Reading a minibinder interface one trial at a time

The starting design is a 63-residue minibinder with three helices, sitting against a mostly helical patch of a Rap1a immunity protein domain-containing protein from Bradyrhizobium sp. All structures and binding effects here are predictions rather than measurements, and they may be mistaken.

Target, possibly a single domain of the protein: MAACVIPVGPVRAEVHSPNPSDLRDEFVHQCVPQMAGRWARPEMVCGCLYDRAVAGVEDNDLRHAVLRGISETGVPTIESDWVPPSKRSEIGATFTKIARPTLQCMFAPSS

Starting binder: GPSEAEQLRRLSPRERREFRKVLRELRRFLRRLKRQARTDPEAREQYEELSRIHREPTRAINQ

Folding the sequences together gives this model.
């Protein structure tokens, strides 16, 4: 979707909602500074972690908490304060589901 | 493709240190889950699964 820049006046064509690849790229961009200097391929680790969180966590609030943990600490972690009180009982099951896939990202990120 | 043990052996010394930090965070979570497992069968099942997930790579990285 390329549009000429028009200095004045015209209505810009409506851009479609971000597709999944746009959200992934945005997360990787945010994640890489945490991983740089720690892992040999930080971009691949971040992409792998995103993919595993999306694949393994259906609930938006729990998924966002997982992704926040990665962005803030560089490891897949879930703090209770990041999760609505009504969903805190699901943290254990959520982490159990994603723990192995996200650990694998650290040493096998291309899968 | 290569096994997980082979992939872990390919980590650099810096990456091994970082991976050990990740395993320590998983162990902290396991301690919280163990407390819940005393009264909650679902938490006990989760604890048993996560303990195995922690033990296998820990053995591999420490050889």
């Amino acid at each position: 979707m390329a549009a000429c820049v028009i200095p004045v006046g015209p209505v810009r064509a409506e851009v479609h909602s971000p597709n999944p690849s746009d959200l992934r790229d945005e997360f990787v961009h945010q994640c890489v500074p945490q991983m740089a200097g720690r892992w040999a391929r930080p971009e691949m680790v971040c992409g792998c972690l995103y993919d595993r969180a999306v694949a393994g966590v259906e609930d938006n609030d729990l998924r966002h908490a997982v992704l926040r943990g990665i962005s803030e600490t560089g490891v897949p972690t879930i703090e209770s304060d990041w999760v609505p009180p009504s969903k805190r009982s699901e943290i254990g099951a959520t982490f159990t589901k994603i723990a192995r896939p996200t650990l694998q990202c650290m040493f096998a990120p291309s899968s | 493709g290569p096994s997980e043990a082979e992939q872990l052996r390919r980590l650099s010394p810096r990456e091994r240190r970082e991976f050990r930090k990740v395993l320590r965070e998983l162990r902290r979570f396991l301690r919280r889950l163990k407390r819940q497992a005393r009264t909650d069968p679902e938490a006990r099942e989760q604890y048993e699964e996560l303990s195995r997930i922690h033990r296998e790579p820990t053995r591999a990285i420490n050889q």

Binder helix 1 and the following loop gather around the target's Phe107. Helix 2 runs from the target's Arg38 and Trp39 to its Phe95, with binder Phe19 nestled among target Trp39, Leu103, Met106 and Phe107. Helix 3 follows the target from Gly92 to Arg100. Each trial modifies the best design so far, which I call the baseline.

Trial 1 combines Phe29→Gln, Leu50→Asn and Ile53→Arg. With these substitutions, predicted affinity falls sharply. In the baseline, Phe29 on helix 2 and Leu50 on helix 3 both touch the target's Phe95, while Ile53 lies against target Ala99 and Arg100. The variant cannot be placed reliably on the target. Turning a hydrophobic face polar is the likely problem, though no single substitution can be blamed.

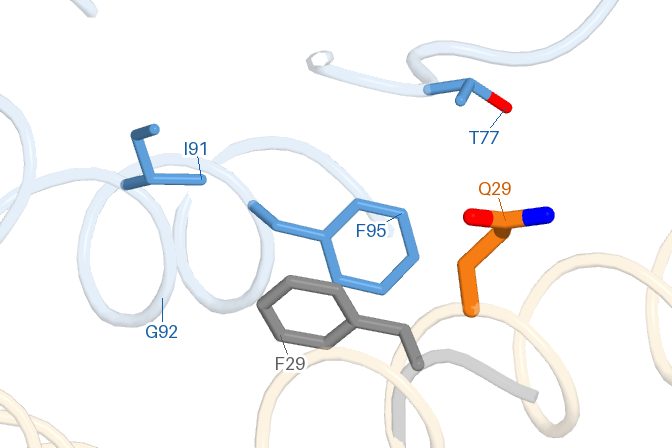
Phe29→Gln near target Ile91, Gly92 and Phe95, with the old side chain gray, the new one orange and target residues blue. These views use one predicted model apiece and draw its polar contacts as dashes; the text follows the consensus of the predictions, so the two can differ.

Trial 2 is Arg9→Ala, in helix 1. Basically, it pushes predicted binding upward. Neither side chain has a lasting contact with the target, so any effect is presumably indirect. Elsewhere, binder Val22 and Glu25 pick up target Met106 and Val75 respectively, while binder Glu4 loses its hydrogen bond to target Gln104. Ala9 joins the baseline.

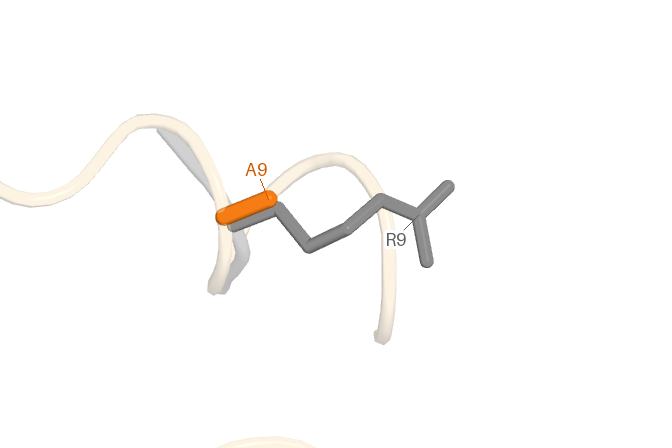
Arg9→Ala, with no target residue near enough to draw.

In trial 3, Leu23→Met, applied to helix 2, yields what is predicted to be a looser binder. Both side chains reach the target's Leu103, but binder Val22 comes away from target Met106. Flexible methionine may hold this spot less firmly than branched leucine does. Leu23 stays.

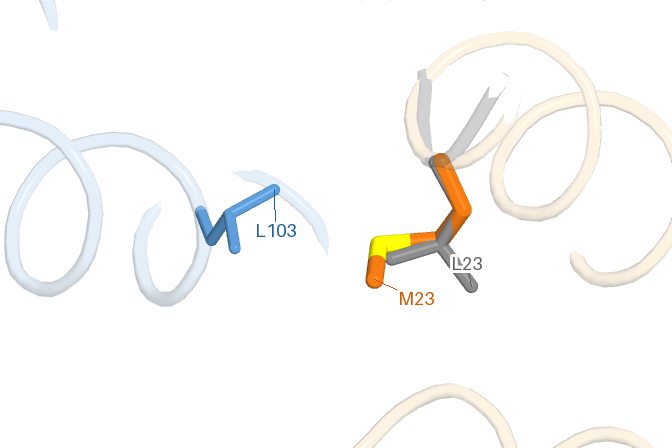
Leu23→Met beside target Leu103.

Trial 4 is Glu25→Val. Within helix 2 of the binder, this substitution decreases computed affinity. Valine touches the target's Val75 just as glutamate does, so the contacts leave the drop unexplained. The baseline keeps Glu25.

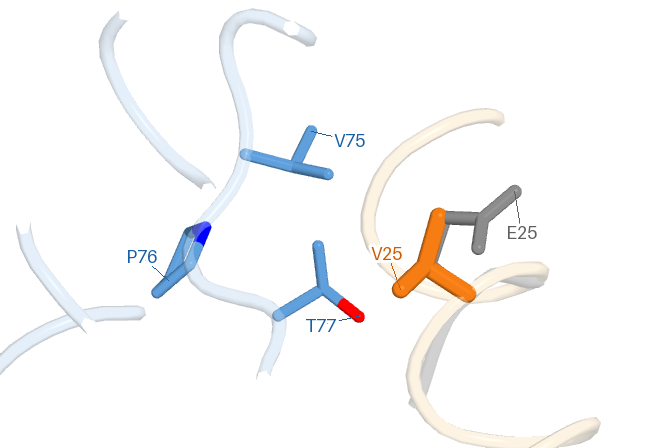
Glu25→Val beside target Val75, Pro76 and Thr77.

Trial 5 compares the Leu11→Phe variant with the baseline, and its predicted binding is judged far worse. Leu11, in the loop after helix 1, rests on the target's Phe107; phenylalanine keeps that contact and also reaches target Trp39. Farther off, binder Val22 trades target Met106 for Pro76, binder Glu25 gains a hydrogen bond to target Thr77, and binder Gln46 leaves target Gly92. The larger ring may shift how the whole binder sits, and it is not kept.

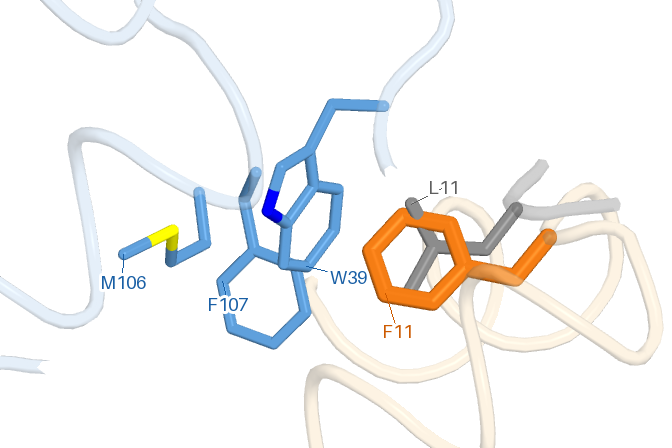
Leu11→Phe among target Trp39, Met106 and Phe107.

In trial 6, with Glu15→Val, the binder's modelled affinity falls steeply. Glu15, on helix 2, lies against the target's Trp39 and hydrogen bonds to the backbone of target Ala40. Valine's short, nonpolar side chain cannot make that bond, which may be why no dependable bound arrangement emerges. Glu15 is retained.

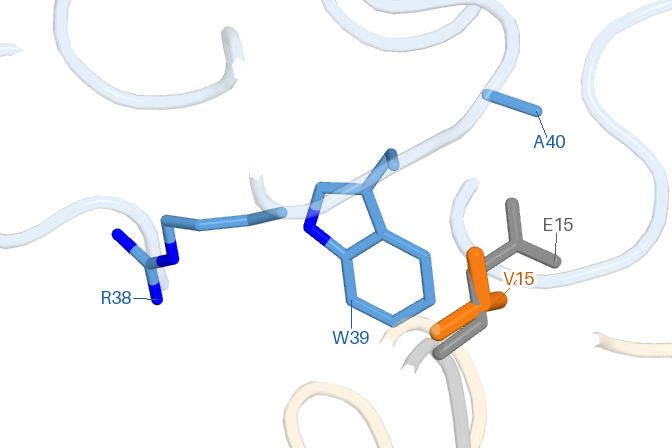
Glu15→Val laid onto the baseline's pose, near target Arg38, Trp39 and Ala40.

Trial 7 is Gln7→Leu, in helix 1. Basically, predicted binding goes nowhere. Either residue leans on the target's Phe107, so extra hydrophobicity seems to buy nothing here. Binder Val22 again loses target Met106, which suggests that contact alone does not decide the outcome. Gln7 stays.

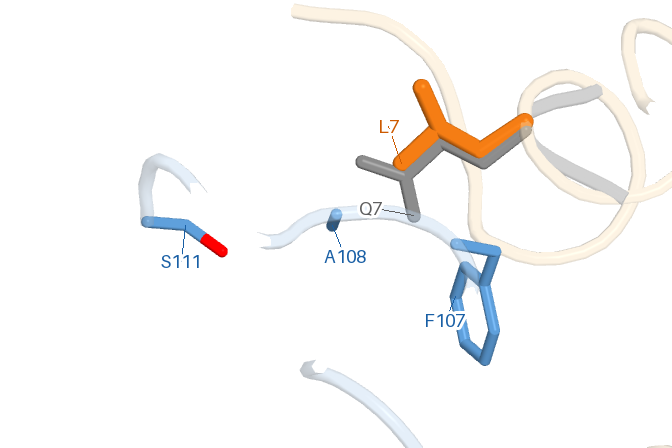
Gln7→Leu near target Phe107, Ala108 and Ser111.

In trial 8, Phe29→Val, Gln46→Asn and Pro57→His, applied together, yield a binder predicted to be tighter. On helix 2, Val29 keeps the target's Phe95 but gives up its Ile91 and Gly92. On helix 3, Asn46 touches target Ala93 and Thr96, where glutamine touches Gly92 and Ala93. Pro57 only grazes target Leu103, whereas His57 settles against both Leu103 and Phe107.

Binder Glu4 also regains its bond to target Gln104, while binder Val22, Leu50 and Ile53 lose target Met106, Thr96 and Ala99 respectively. A histidine ring covering hydrophobic surface is an appealing explanation, but its contribution is not isolated. All three substitutions enter the baseline alongside Ala9.

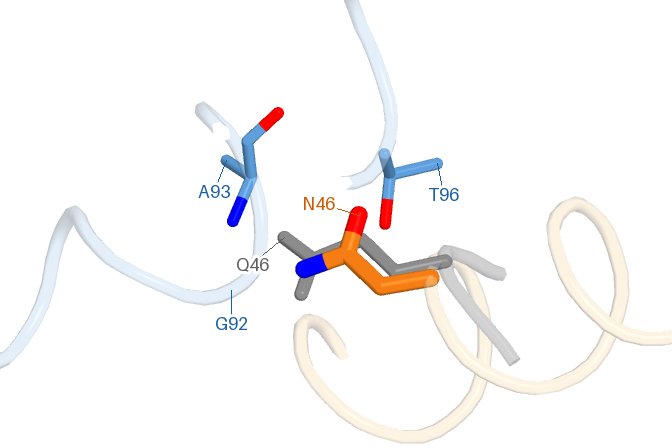
Gln46→Asn beside target Gly92, Ala93 and Thr96.

Trial 9 brings Pro2→Leu, Glu4→Leu and Glu25→Val. Within this binder, they do not appreciably alter expected affinity. Position 2, ahead of helix 1, stays off the target. Leu4 keeps target Phe107 but cannot hydrogen bond to Gln104, Val25 keeps target Val75, and binder His57 slips off target Phe107. Opposing effects could be cancelling, and none of the three is kept.

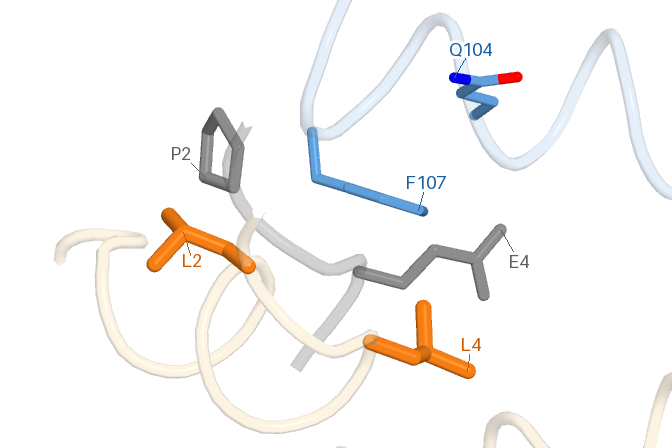
Glu4→Leu and Pro2→Leu, with target Gln104 and Phe107.

Trial 10 sets Glu4→Leu alone against the baseline, and its computed binding is judged equivalent. Again leucine holds the target's Phe107, the bond to target Gln104 goes, and binder His57 leaves Phe107. Those lost contacts appear dispensable, or else leucine's packing makes up for them. Glu4 remains.

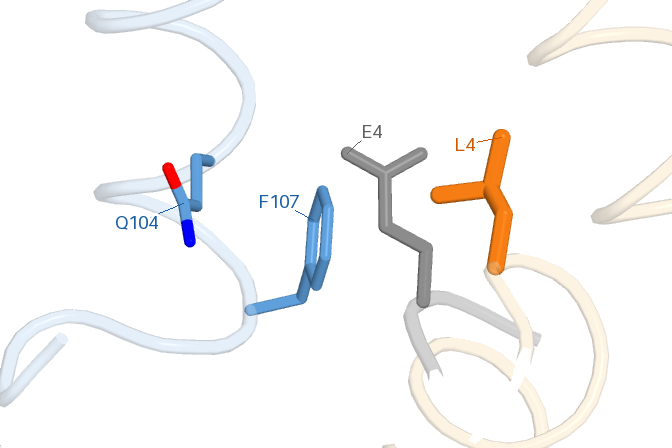
Glu4→Leu beside target Gln104 and Phe107.

In trial 11, with Leu26→Ala, predicted affinity drops a long way. Leu26 extends from helix 2 onto the target's Phe95, and the alanine variant has no trustworthy docked position. A methyl group probably leaves a gap where leucine meets the aromatic ring. Since this is a lone substitution, it is good evidence that Leu26 matters, and the leucine stays.

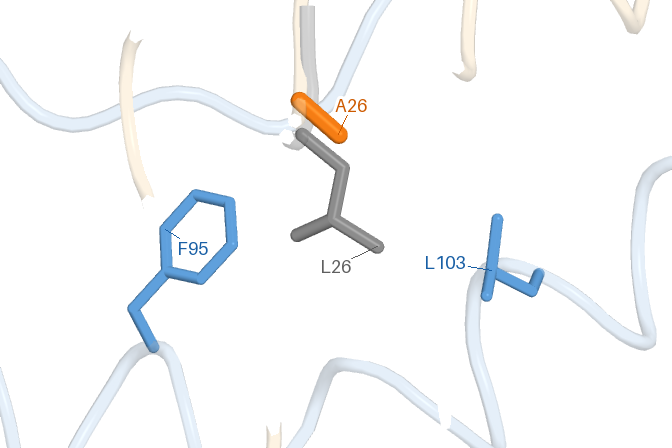
Leu26→Ala laid onto the baseline's pose, with target Phe95 and Leu103.

Trial 12 makes Arg16→Lys, Arg44→Ala and Glu49→Thr. Basically, the set pushes modelled binding neither up nor down. Positions 16 on helix 2 and 44 on helix 3 have no persistent target partner before or after, and Thr49 meets target Thr96 as glutamate does. Binder Leu50 regains target Thr96 while binder Asn46 loses target Ala93, apparently a minor adjustment. The baseline is unchanged.

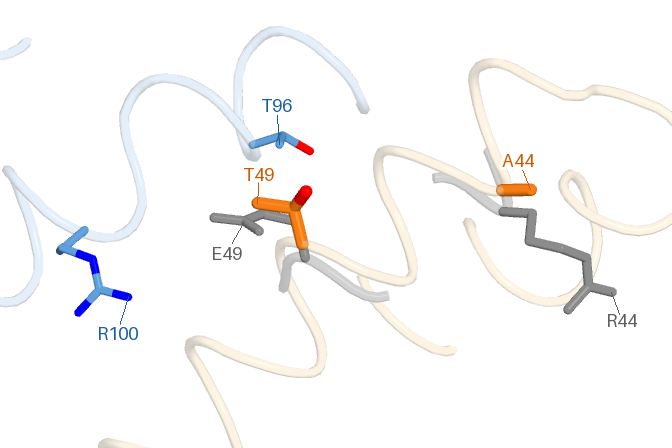
Glu49→Thr and Arg44→Ala, with target Thr96 and Arg100.

In trial 13, Leu23→Ala, Glu25→Asp and Leu26→Tyr, applied to helix 2, yield a binder expected to be far looser. In the baseline, Leu23 just brushes target Leu103, Glu25 touches target Val75 and Leu26 meets target Phe95. No reliable complex is predicted for the variant. Tyrosine may be too bulky or polar for position 26, but the other two substitutions could also contribute. All are dropped.

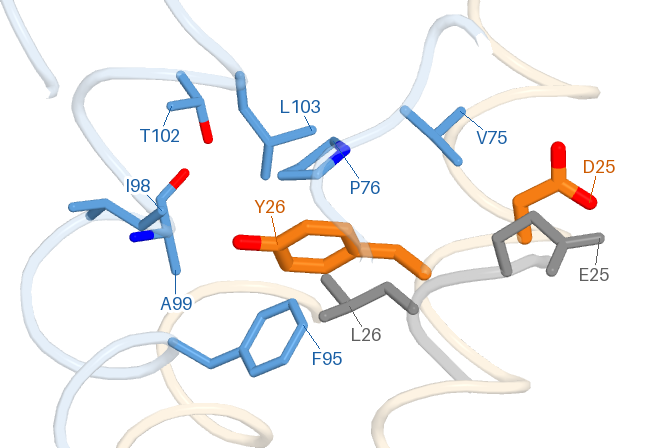
Leu26→Tyr and Glu25→Asp, with target residues including Val75, Phe95, Ala99 and Leu103.

Trial 14 returns to Glu25→Val alone. Within the current binder, it leaves predicted affinity essentially unaltered, and it is not adopted. Both residues again touch the target's Val75. The same substitution is unfavorable in trial 4, so its effect may depend on the surrounding sequence or reflect uncertainty in the predictions. The contacts do not say which.

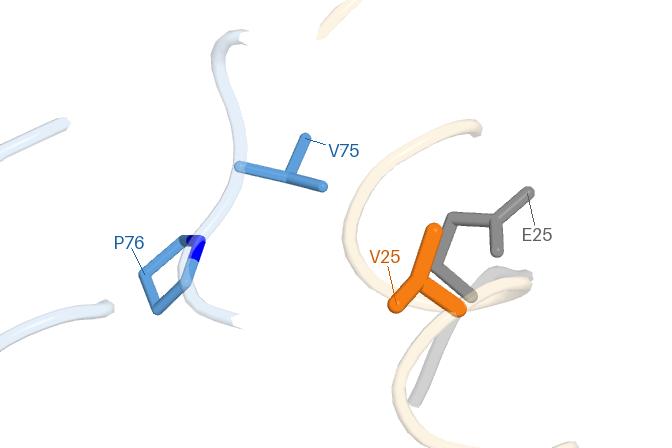
Glu25→Val beside target Val75 and Pro76.

Trial 15 weighs the Glu48→Arg variant against the baseline, and its predicted binding comes out about equal. Neither residue at this helix 3 position engages the target steadily, which probably explains why a charge reversal is tolerated. Binder Glu4 gains a salt bridge to target Arg100 with no evident benefit. Glu48 stays.

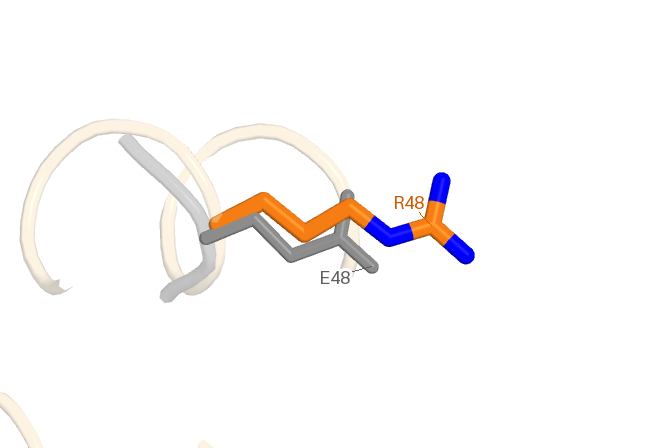
Glu48→Arg, with no target residue close enough to show.

In trial 16, with Val29→Ile, Glu42→Gln and Asn46→Gln, computed affinity stays about where it is. Ile29 keeps the target's Phe95, and position 42 on helix 3 loses a glancing touch on target Ala93. Gln46 adds target Gly92 and a hydrogen bond to the Ala93 backbone. Binder Glu25 also packs against and hydrogen bonds to target Thr77, and binder Leu50 recovers target Thr96. New polar contacts must repay the cost of shedding water, which may be why these bring no net gain. The baseline stands.

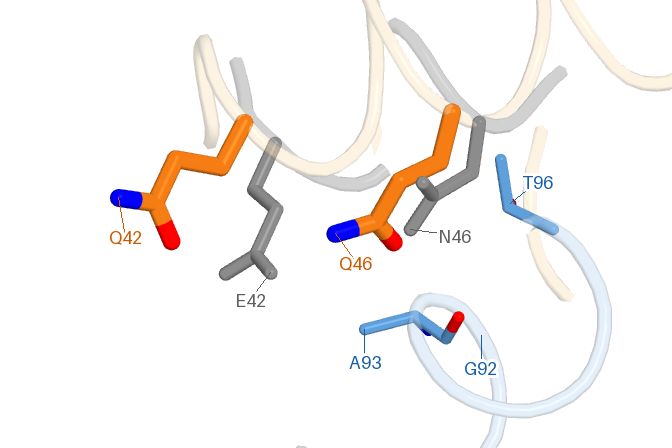
Asn46→Gln and Glu42→Gln near target Gly92, Ala93 and Thr96.

Trial 17 is Pro2→Leu by itself. Basically, it does not move predicted binding. Neither residue holds on to the target from this spot near the N-terminus, while binder Leu50 gains target Thr96 and binder Asn46 loses target Ala93. A hydrophobic side chain with no partner presumably has little to offer, and Pro2 is retained.

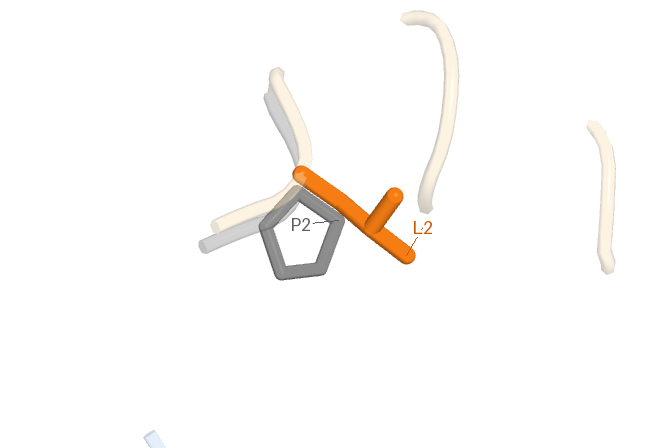
Pro2→Leu, with no target residue within drawing range.

In trial 18, Glu25→Ala, applied to the baseline, yields a binder predicted to be equivalent. Alanine no longer reaches the target's Val75, and binder Arg14 stops resting on target Arg38. Neither contact looks essential in this background. The substitution is not carried forward.

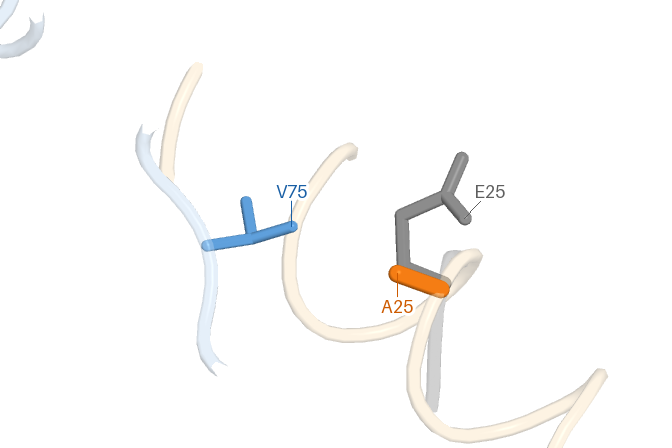
Glu25→Ala beside target Val75.

The best design overall is the one from trial 8, carrying Arg9→Ala, Phe29→Val, Gln46→Asn and Pro57→His. It is predicted to bind better than the start, and its interface is modelled with confidence.

Final binder: GPSEAEQLARLSPRERREFRKVLRELRRVLRRLKRQARTDPEARENYEELSRIHREHTRAINQ

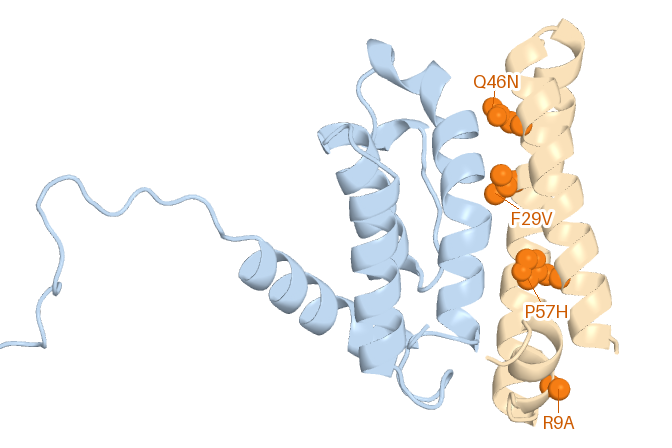
The final complex, with the target pale blue, the binder pale orange and the side chains that differ from the start as orange spheres.

So what does this target want? The predictions favor hydrophobic side chains of the appropriate size against its aromatic residues, most clearly binder Leu26 on target Phe95 and binder Leu11 on target Phe107. They also favor glutamate at binder position 15, where it can hydrogen bond to the backbone of target Ala40, and leucine over methionine at 23. Binder Leu8 and Phe19 add hydrophobic packing, and binder Glu18 and Glu56 form salt bridges with target Arg38 and Arg100 respectively, although no trial tests these four.

In the binder, the predictions also prefer Ala9 and, as a group, Val29, Asn46 and His57. The substitutions tried at 2, 4, 7 and 48 make little difference, and position 25 accepts valine or alanine in the final background. What they disfavor is shrinking Leu26 to alanine, enlarging Leu11 to phenylalanine, replacing Glu15 with valine, making 29, 50 and 53 polar together, or combining Ala23, Asp25 and Tyr26.